# Shaping a helical minibinder against an EthD domain

The binder covers a mostly helical patch on an EthD domain-containing protein. Two stretches of the target chain form a largely nonpolar surface with polar and charged residues around it, and the 66-residue minibinder lays two helices across them. All structures and binding effects described here are inferred by computation, not observed in experiments.

Target sequence: MENGHQAKQPMLCLTICAYRKGGMDEEAYRSYMTKVHAPLVQGLMVKHGIDKFSMTHNPLSTRSLMGRIFDPQFSNMADYDCIVQVQFRNIEQFVALKEDPLYKQAVFADHNKFADTNRSKMTIGWVQDFLRDGALV

Starting binder: SSEDEEKFKKLLKELKEVVKIVKKRGKSKEQVKKIVKAFMFILMEKFPDISDEYFEEKKEEFMKML

Predicted complex (target, then binder):
């Protein structure tokens, strides 16, 4: 099988570093994100050819794990509630997703249910994998 | 309103296409069911003038596609 000698376009990754809406319980936020919001967007993402969609939730219980790897180089912790990452090959895929009638009518306003969008930070960048499922790539 | 009903029907048509595509991609019936339920939950809130009976009828039509 080909192993990437024909690397065409690398993937883009949109990363959203998000805070939950003020007053929202941590568990309620995670539950809404996984049981309501993610299903809304993942179907549309499949329709528009999105390659990967994941959420990393940062509850207090996992933040404490940073103490196990602490040193001067691993000492500055952010406090985002969730890191969302979406990978696609072409920005036009994400543009088309946002222009989808279901996105506009169901997904866009749904962010008001759980997100403090005034504090969110976002990046878009190129992805390069070096290890996948424990194997070198 | 009749304007809301027409918009709702168009969105249901769009959702039907999403379901067809997701089913073809080999997703489990349970994953597709979660997607349909999430959309129905949000659309019912957005269109409060749509009768519960009509909404439930359409929800069952989607479940039959699974």

The nonpolar part of the target site includes Val36, Pro39, Leu40, Leu44, Leu102 and Ala106, while Lys47, Asp100 and Lys113 supply charges. Each step applies several replacements to the working design, meaning the best binder so far.

## Step 1: V18M+F39D+I42Y+E45K

In the starting binder, Val18 touches target Gly43, Phe39 and Ile42 share target Leu40 and Ala106, and Glu45 forms a salt bridge with target Lys113. The model predicts severely impaired binding.

No reliable pose emerges. Burying aspartate among leucines and facing lysine with lysine are both plausible costs. The starting binder remains the working design.

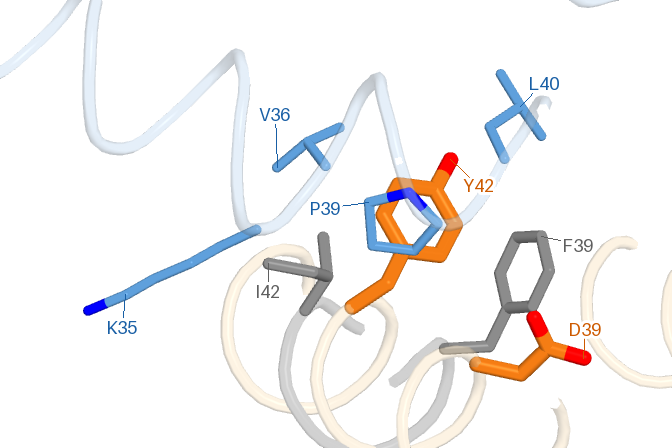
I42Y and F39D near target Val36, Pro39 and Leu40, with the old binder overlaid on the new pose (old side chains gray, new orange, target residues blue). In every panel, a dashed line is a polar contact in that particular model; the text follows the consensus of the predictions, so the two can differ.

## Step 2: V18S+A38I+F39I

Binder Val18 rests on target Gly43, Ala38 on target Pro39 and Leu40, and Phe39 on target Leu40, Leu44, Leu102 and Ala106. If these replacements are applied, binding is expected to fall sharply.

The binder's placement becomes uncertain. Serine offers less nonpolar surface, and branched isoleucines may fit poorly where a methyl group and a flat ring sat. None is kept.

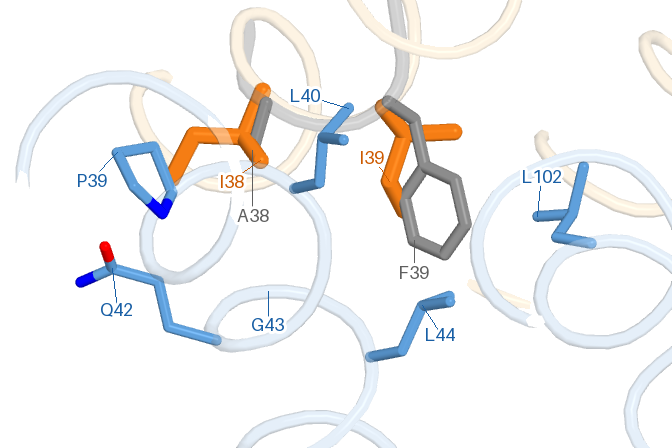
F39I and A38I near target Pro39, Leu40, Leu44 and Leu102, with the old binder overlaid on the new pose.

## Step 3: S2E+K34R+K37Y+F39Y

Binder Ser2 and Lys37 lack lasting contacts, Lys34 grazes target Pro39, and Phe39 sits among the target's leucines. For this variant, the interface is predicted to bind better, and it becomes the working design.

Binder Tyr39 gives up target Leu44, keeps Leu40, Leu102 and Ala106, and hydrogen-bonds to the Leu40 backbone. Binder Lys46 also gains a hydrogen bond, to the backbone of target Gln105. Tyrosine, which adds a hydroxyl while preserving the ring, is the likeliest contributor, though it is not tested alone.

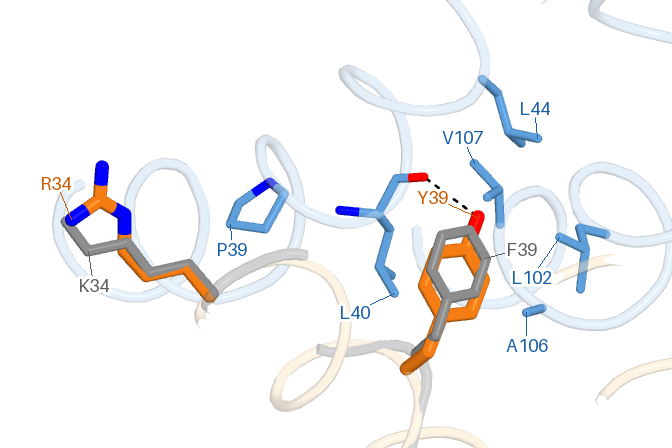
F39Y and K34R with target Pro39, Leu40, Leu102 and Ala106.

## Step 4: R25W+Y39W+E45D

Binder Arg25 lies on target Val46, Tyr39 bonds to target Leu40, and Glu45 pairs with target Lys113. Introducing these replacements is predicted to lower binding greatly, so they are dropped.

All three interactions survive, and binder Trp39 also reaches target Val107. However, binder Ala38 loses target Leu40, and binder Ile42 loses target Ala106. The larger ring may lever its neighbors away.

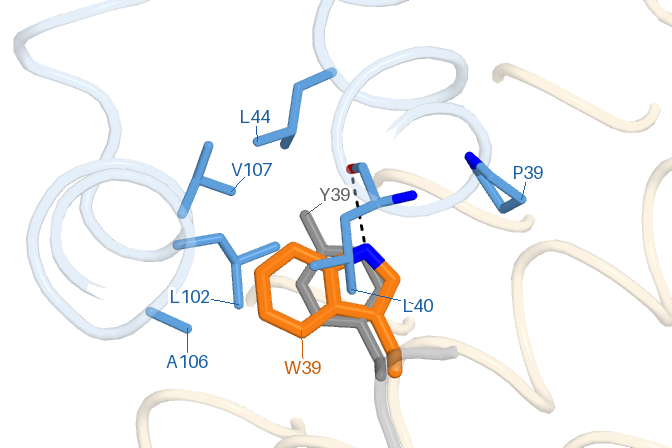
Y39W with target Leu40, Leu102, Ala106 and Val107.

## Step 5: E14F+R34Y+K46H

Binder Glu14 pairs with target Lys47 and lies against Pro101 and Leu102, close to the like charge of Asp100. Binder Arg34 brushes target Pro39, and binder Lys46 bonds to target Gln105. The model's verdict is heavily impaired binding.

There is no dependable pose to inspect. Removing both a salt bridge and a hydrogen-bonding lysine may be responsible. The working design stands.

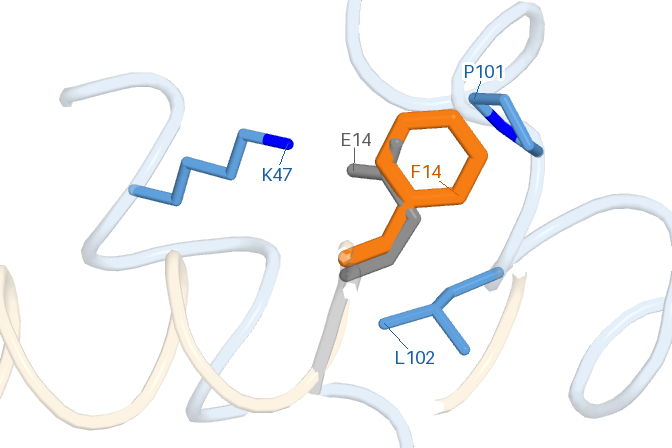
E14F with target Lys47, Pro101 and Leu102.

## Step 6: L11F+A38L+F41R

Binder Leu11 meets target Leu102 and Gln105, Ala38 fits against target Val36, Pro39 and Leu40, and Phe41 covers target Val36. With these replacements applied, predicted binding goes down, and they are discarded.

Binder Phe11 adds target Pro101, and binder Glu17 pairs with target Lys47. Yet binder Leu38 and Ile35 lose target Pro39, and Arg41 only skims target Val36. Extra bulk at position 38 may shift the helix.

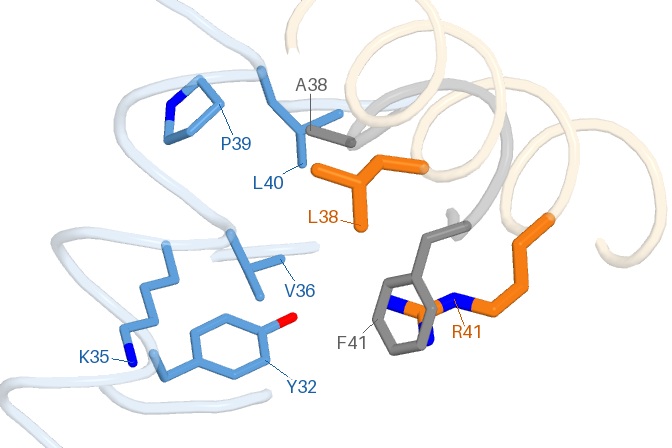
A38L and F41R with target Val36, Pro39 and Leu40.

## Step 7: E14H+L15K+Y39G

Binder Glu14, Leu15 and Tyr39 all converge on target Leu102. For this variant, the modelled interface binds far worse.

The binder finds no well-defined position. Glycine removes the ring and lysine brings charge to a nonpolar contact, which together probably dismantle the packing. Nothing carries forward.

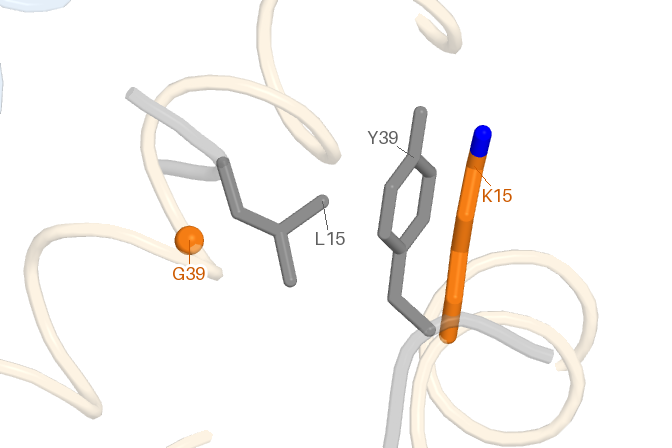
Y39G and L15K, with the old binder overlaid on the new pose and no target residue near enough to draw.

## Step 8: L11D+R25H+A38L

Binder Leu11 touches target Leu102 and Gln105, Arg25 touches target Val46, and Ala38 nestles by target Pro39. Introducing this set is expected to weaken binding severely, and it is set aside.

Binder Leu38 again misses target Pro39, Phe41 leaves target Val36, and Lys46 loses its hydrogen bond. Echoes of step 6, including binder Glu17 pairing with target Lys47, suggest that leucine shifts the fit. A charged binder Asp11 against target Leu102 may add to the cost.

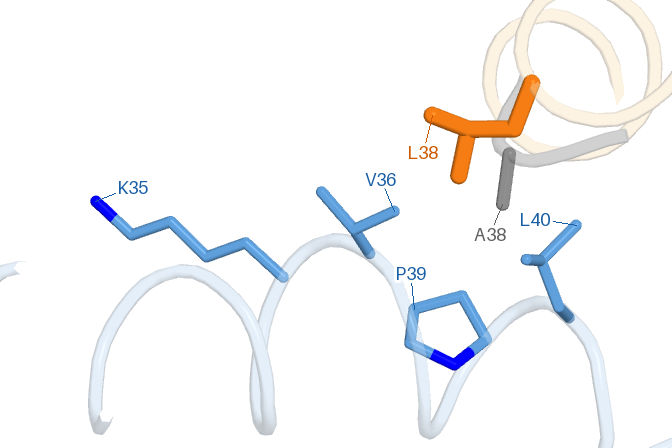
A38L with target Val36, Pro39 and Leu40.

## Step 9: Y39R+F41I+K46N

Binder Tyr39 and Lys46 bond to the target backbone at Leu40 and Gln105 respectively, while binder Phe41 covers target Val36. The computed result is greatly impaired binding.

No trustworthy pose is found. Arginine's charged tip is probably a poor substitute for an aromatic ring among leucines. The working design is unchanged.

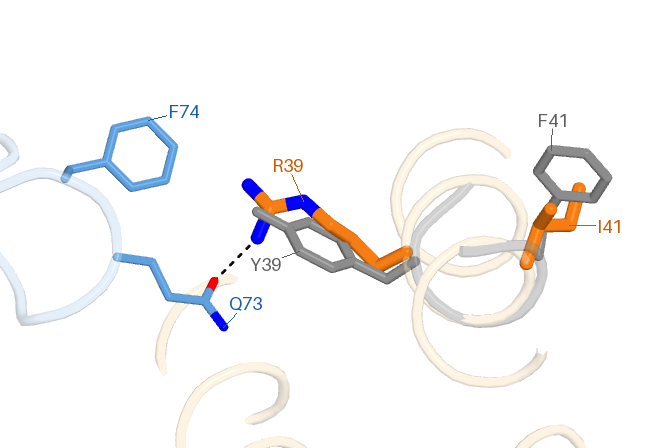
Y39R and F41I near target Gln73 and Phe74, with the old binder overlaid on the new pose.

## Step 10: E14H+I21P+R25G+E45S

Binder Glu14 and Glu45 pair with target Lys47 and Lys113, while binder Ile21 and Arg25 lean on target Lys47 and Val46. If all four are replaced, binding is predicted to drop steeply.

The complex is poorly defined. Proline and glycine likely destabilize the first helix, and both acidic partners for the target's lysines are gone. The set is rejected.

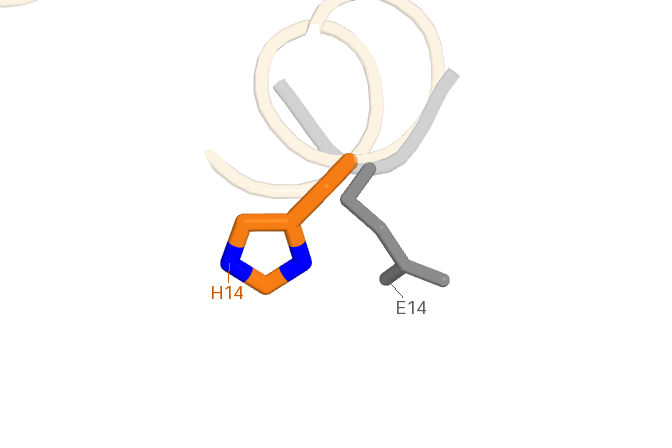
E14H, with the old binder overlaid on the new pose and no target residue within drawing range.

## Step 11: I21Y+A38I+Y39L+K46N

Binder Ile21 contacts target Lys47, Ala38 and Tyr39 share target Leu40, and Lys46 bonds to target Gln105. This variant's interface is predicted to bind worse and is not adopted.

Binder Tyr21 adds target Val46, while Ile38 and Asn46 preserve their predecessors' contacts. Binder Leu39, however, touches only target Leu40 and makes no hydrogen bond. That loss may outweigh gains elsewhere, such as binder Lys7 bonding to target Gln105.

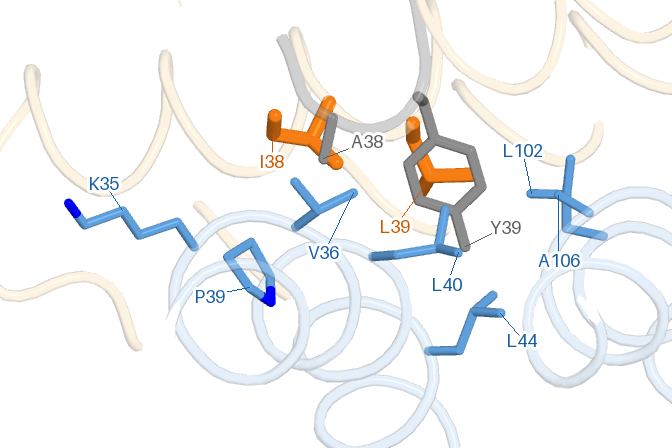
Y39L and A38I with target Pro39, Leu40, Leu102 and Ala106.

## Step 12: K24R+R25K+K46L

Binder Lys24 has no regular partner, Arg25 rests on target Val46, and Lys46 bonds to target Gln105. Introducing these replacements is predicted to leave binding about the same, so the working design stays.

Binder Lys25 still meets target Val46, and binder Leu46 trades target Gln105 for Ala106. The hydrogen bond appears dispensable here, perhaps because nonpolar contact compensates.

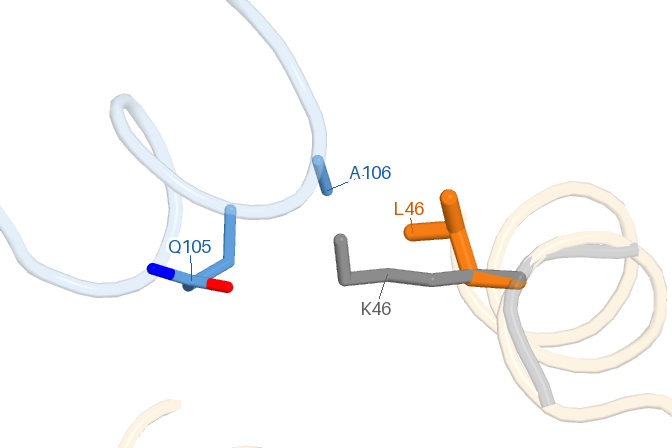
K46L with target Gln105 and Ala106.

## Step 13: L11M+R25I+F41Y+I42V

Binder Leu11 touches target Leu102 and Gln105, Arg25 target Val46, and Phe41 target Val36. Binder Ile42 spans target Val36, Leu40 and Ala106. The model predicts impaired binding, and the set is dropped.

The first three positions keep their partners, but binder Val42 reaches only target Leu40. The contacts alone do not establish which replacement is costly.

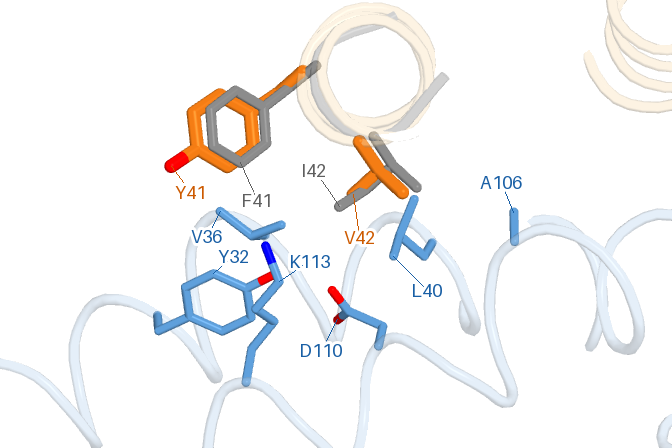
I42V and F41Y with target Val36, Leu40 and Ala106.

## Step 14: E14F+R25F+K46N

Binder Glu14, Arg25 and Lys46 engage target Lys47, Val46 and Gln105, respectively. If these replacements are made, computed binding falls a long way.

The pose is unresolved, as in step 5, which shares E14F. Suspicion therefore falls on the loss of glutamate, although both sets also alter binder position 46. None is retained.

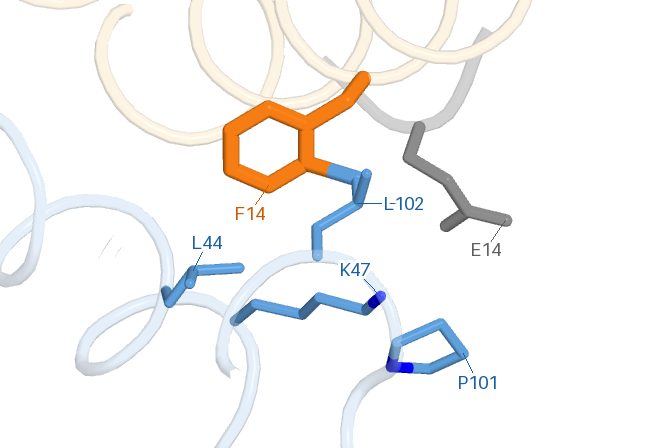
E14F with target Leu44, Lys47, Pro101 and Leu102.

## Step 15: L11V+E14M+R34W+I35H

Binder Leu11 and Glu14 lie against target Leu102, while binder Ile35 and, lightly, Arg34 touch target Pro39. For this variant, the interface is expected to bind much worse.

No convincing arrangement appears, possibly because contacts on both binder helices are disturbed at once. The working design holds.

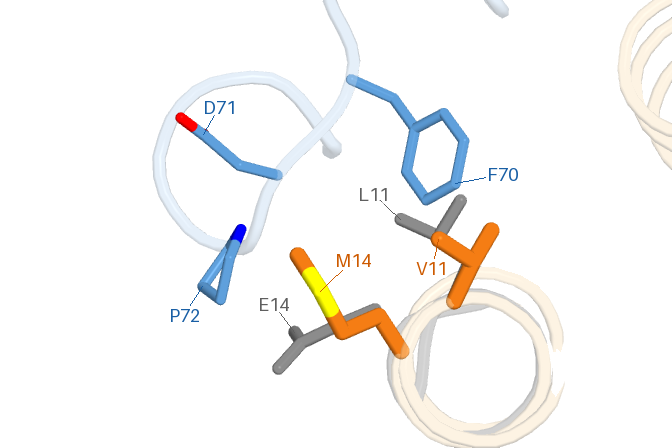
E14M and L11V near target Phe70, Asp71 and Pro72, with the old binder overlaid on the new pose.

## Step 16: L15K+I21M+R34A+I35W

Binder Leu15 meets target Leu102, Ile21 meets target Lys47, and Arg34 and Ile35 lie by target Pro39. Introducing this set lowers predicted binding drastically, and it is discarded.

The model cannot place the binder with assurance. Charge at position 15, as in step 7, and a ring at position 35, as in step 15, are plausible causes.

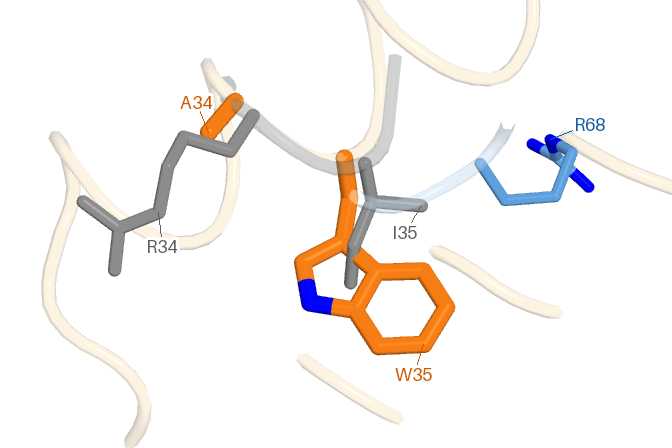
I35W and R34A near target Arg68, with the old binder overlaid on the new pose.

## Step 17: F8L+I42T+L43F

Binder Phe8 and Leu43 make no consistent target contact, while Ile42 spans target Val36, Leu40 and Ala106. The model predicts improved binding, and this variant becomes the working design.

Binder Leu8 stays off the target, Thr42 keeps only target Ala106, and Phe43 grazes target Leu102 and Ala106. These contacts do not explain the gain, which might come from packing within the binder. They also caution against blaming step 13 simply on lost contacts at position 42.

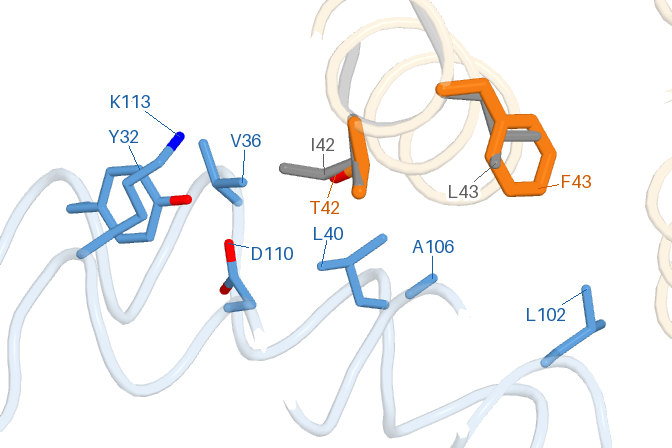
I42T and L43F with target Val36, Leu40, Leu102 and Ala106.

## Step 18: E14I+A38L+Y39M+F41L

Binder Glu14 now lies on target Pro101 and Leu102 without its salt bridge. Binder Ala38 and Tyr39 share target Leu40, and Phe41 covers target Val36. If these replacements are applied, binding is predicted to plunge.

No clear pose remains. Losing the tyrosine's ring and hydroxyl while enlarging its neighbor probably spoils the fit. The design from step 17 is kept.

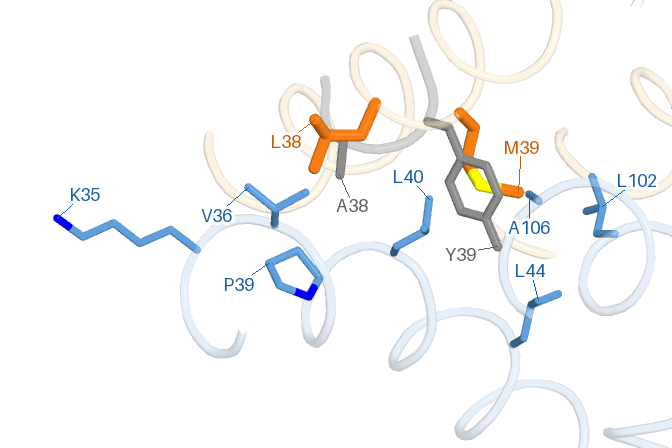
Y39M and A38L with target Pro39, Leu40, Leu102 and Ala106.

## Step 19: L15F+V22F+F41M+K46L

Binder Leu15 touches target Leu102, Val22 target Gly43 and Val46, and Phe41 target Val36, while binder Lys46 bonds to target Gln105. For this variant, the computed interface binds far worse, so it is not adopted.

Both new phenylalanines keep the old partners, but binder Met41 disengages, Leu46 only brushes target Gln105 and Ala106, and Ala38 loses target Pro39. The rings may prop the binder away. K46L was tolerated in step 12 and seems a less likely cause.

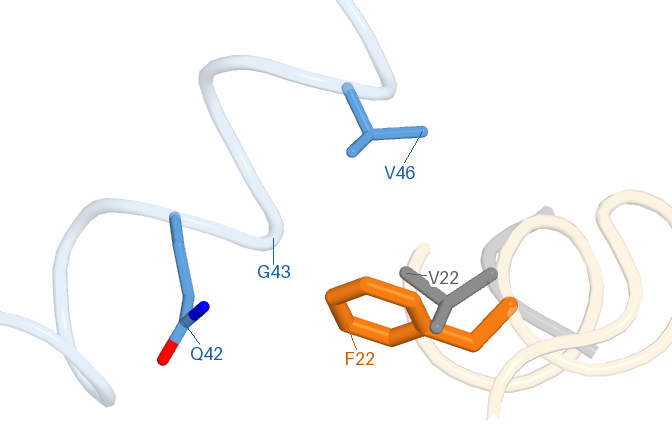
V22F with target Gln42, Gly43 and Val46.

## The resulting design

The best design comes from step 17 and carries S2E+F8L+K34R+K37Y+F39Y+I42T+L43F. It is predicted to bind far better than the starting binder, with a confidently modelled interface.

Final binder: SEEDEEKLKKLLKELKEVVKIVKKRGKSKEQVKRIVYAYMFTFMEKFPDISDEYFEEKKEEFMKML

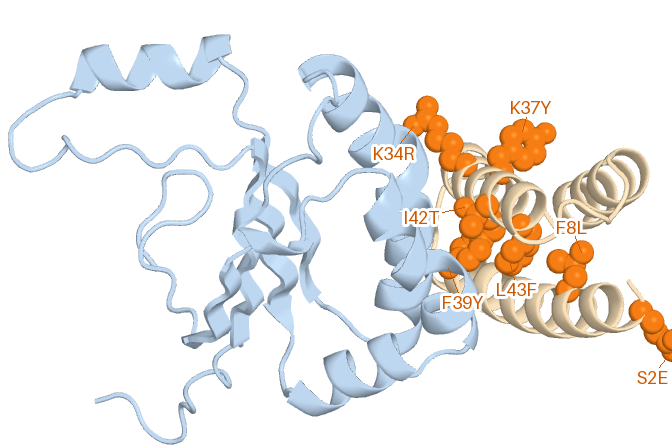
The final complex, with the target pale blue, the binder pale orange and side chains that differ from the start as orange spheres.

## What this target wants from a binder

Because replacements always come in groups, preferences at single positions are inferences. On the binder's second helix, the predictions favor tyrosine at 39, packing against target Leu40, Leu102 and Ala106 and bonding to the Leu40 backbone. Around it, they favor binder Ile35 and a small Ala38 against target Pro39, Phe41 over target Val36, and Glu45 opposite target Lys113. Binder Thr42 and Phe43 are favored as a set with Leu8.

On the first helix, they favor leucines at 11 and 15 against target Leu102, and compact valines at 18 and 22 over target Gly43. Binder Glu14 is worth keeping: every variant without it loses a reliable pose, although its salt bridge is absent from the final design. Binder positions 25 and 46 allow some freedom, accepting lysine and leucine respectively in one combination.

The predictions disfavor sets that put charge on the nonpolar patch, enlarge binder Ala38, exchange Tyr39 for tryptophan or a nonaromatic residue, or place helix breakers in the first helix. Overall, they favor a close fit around the tyrosine over added bulk.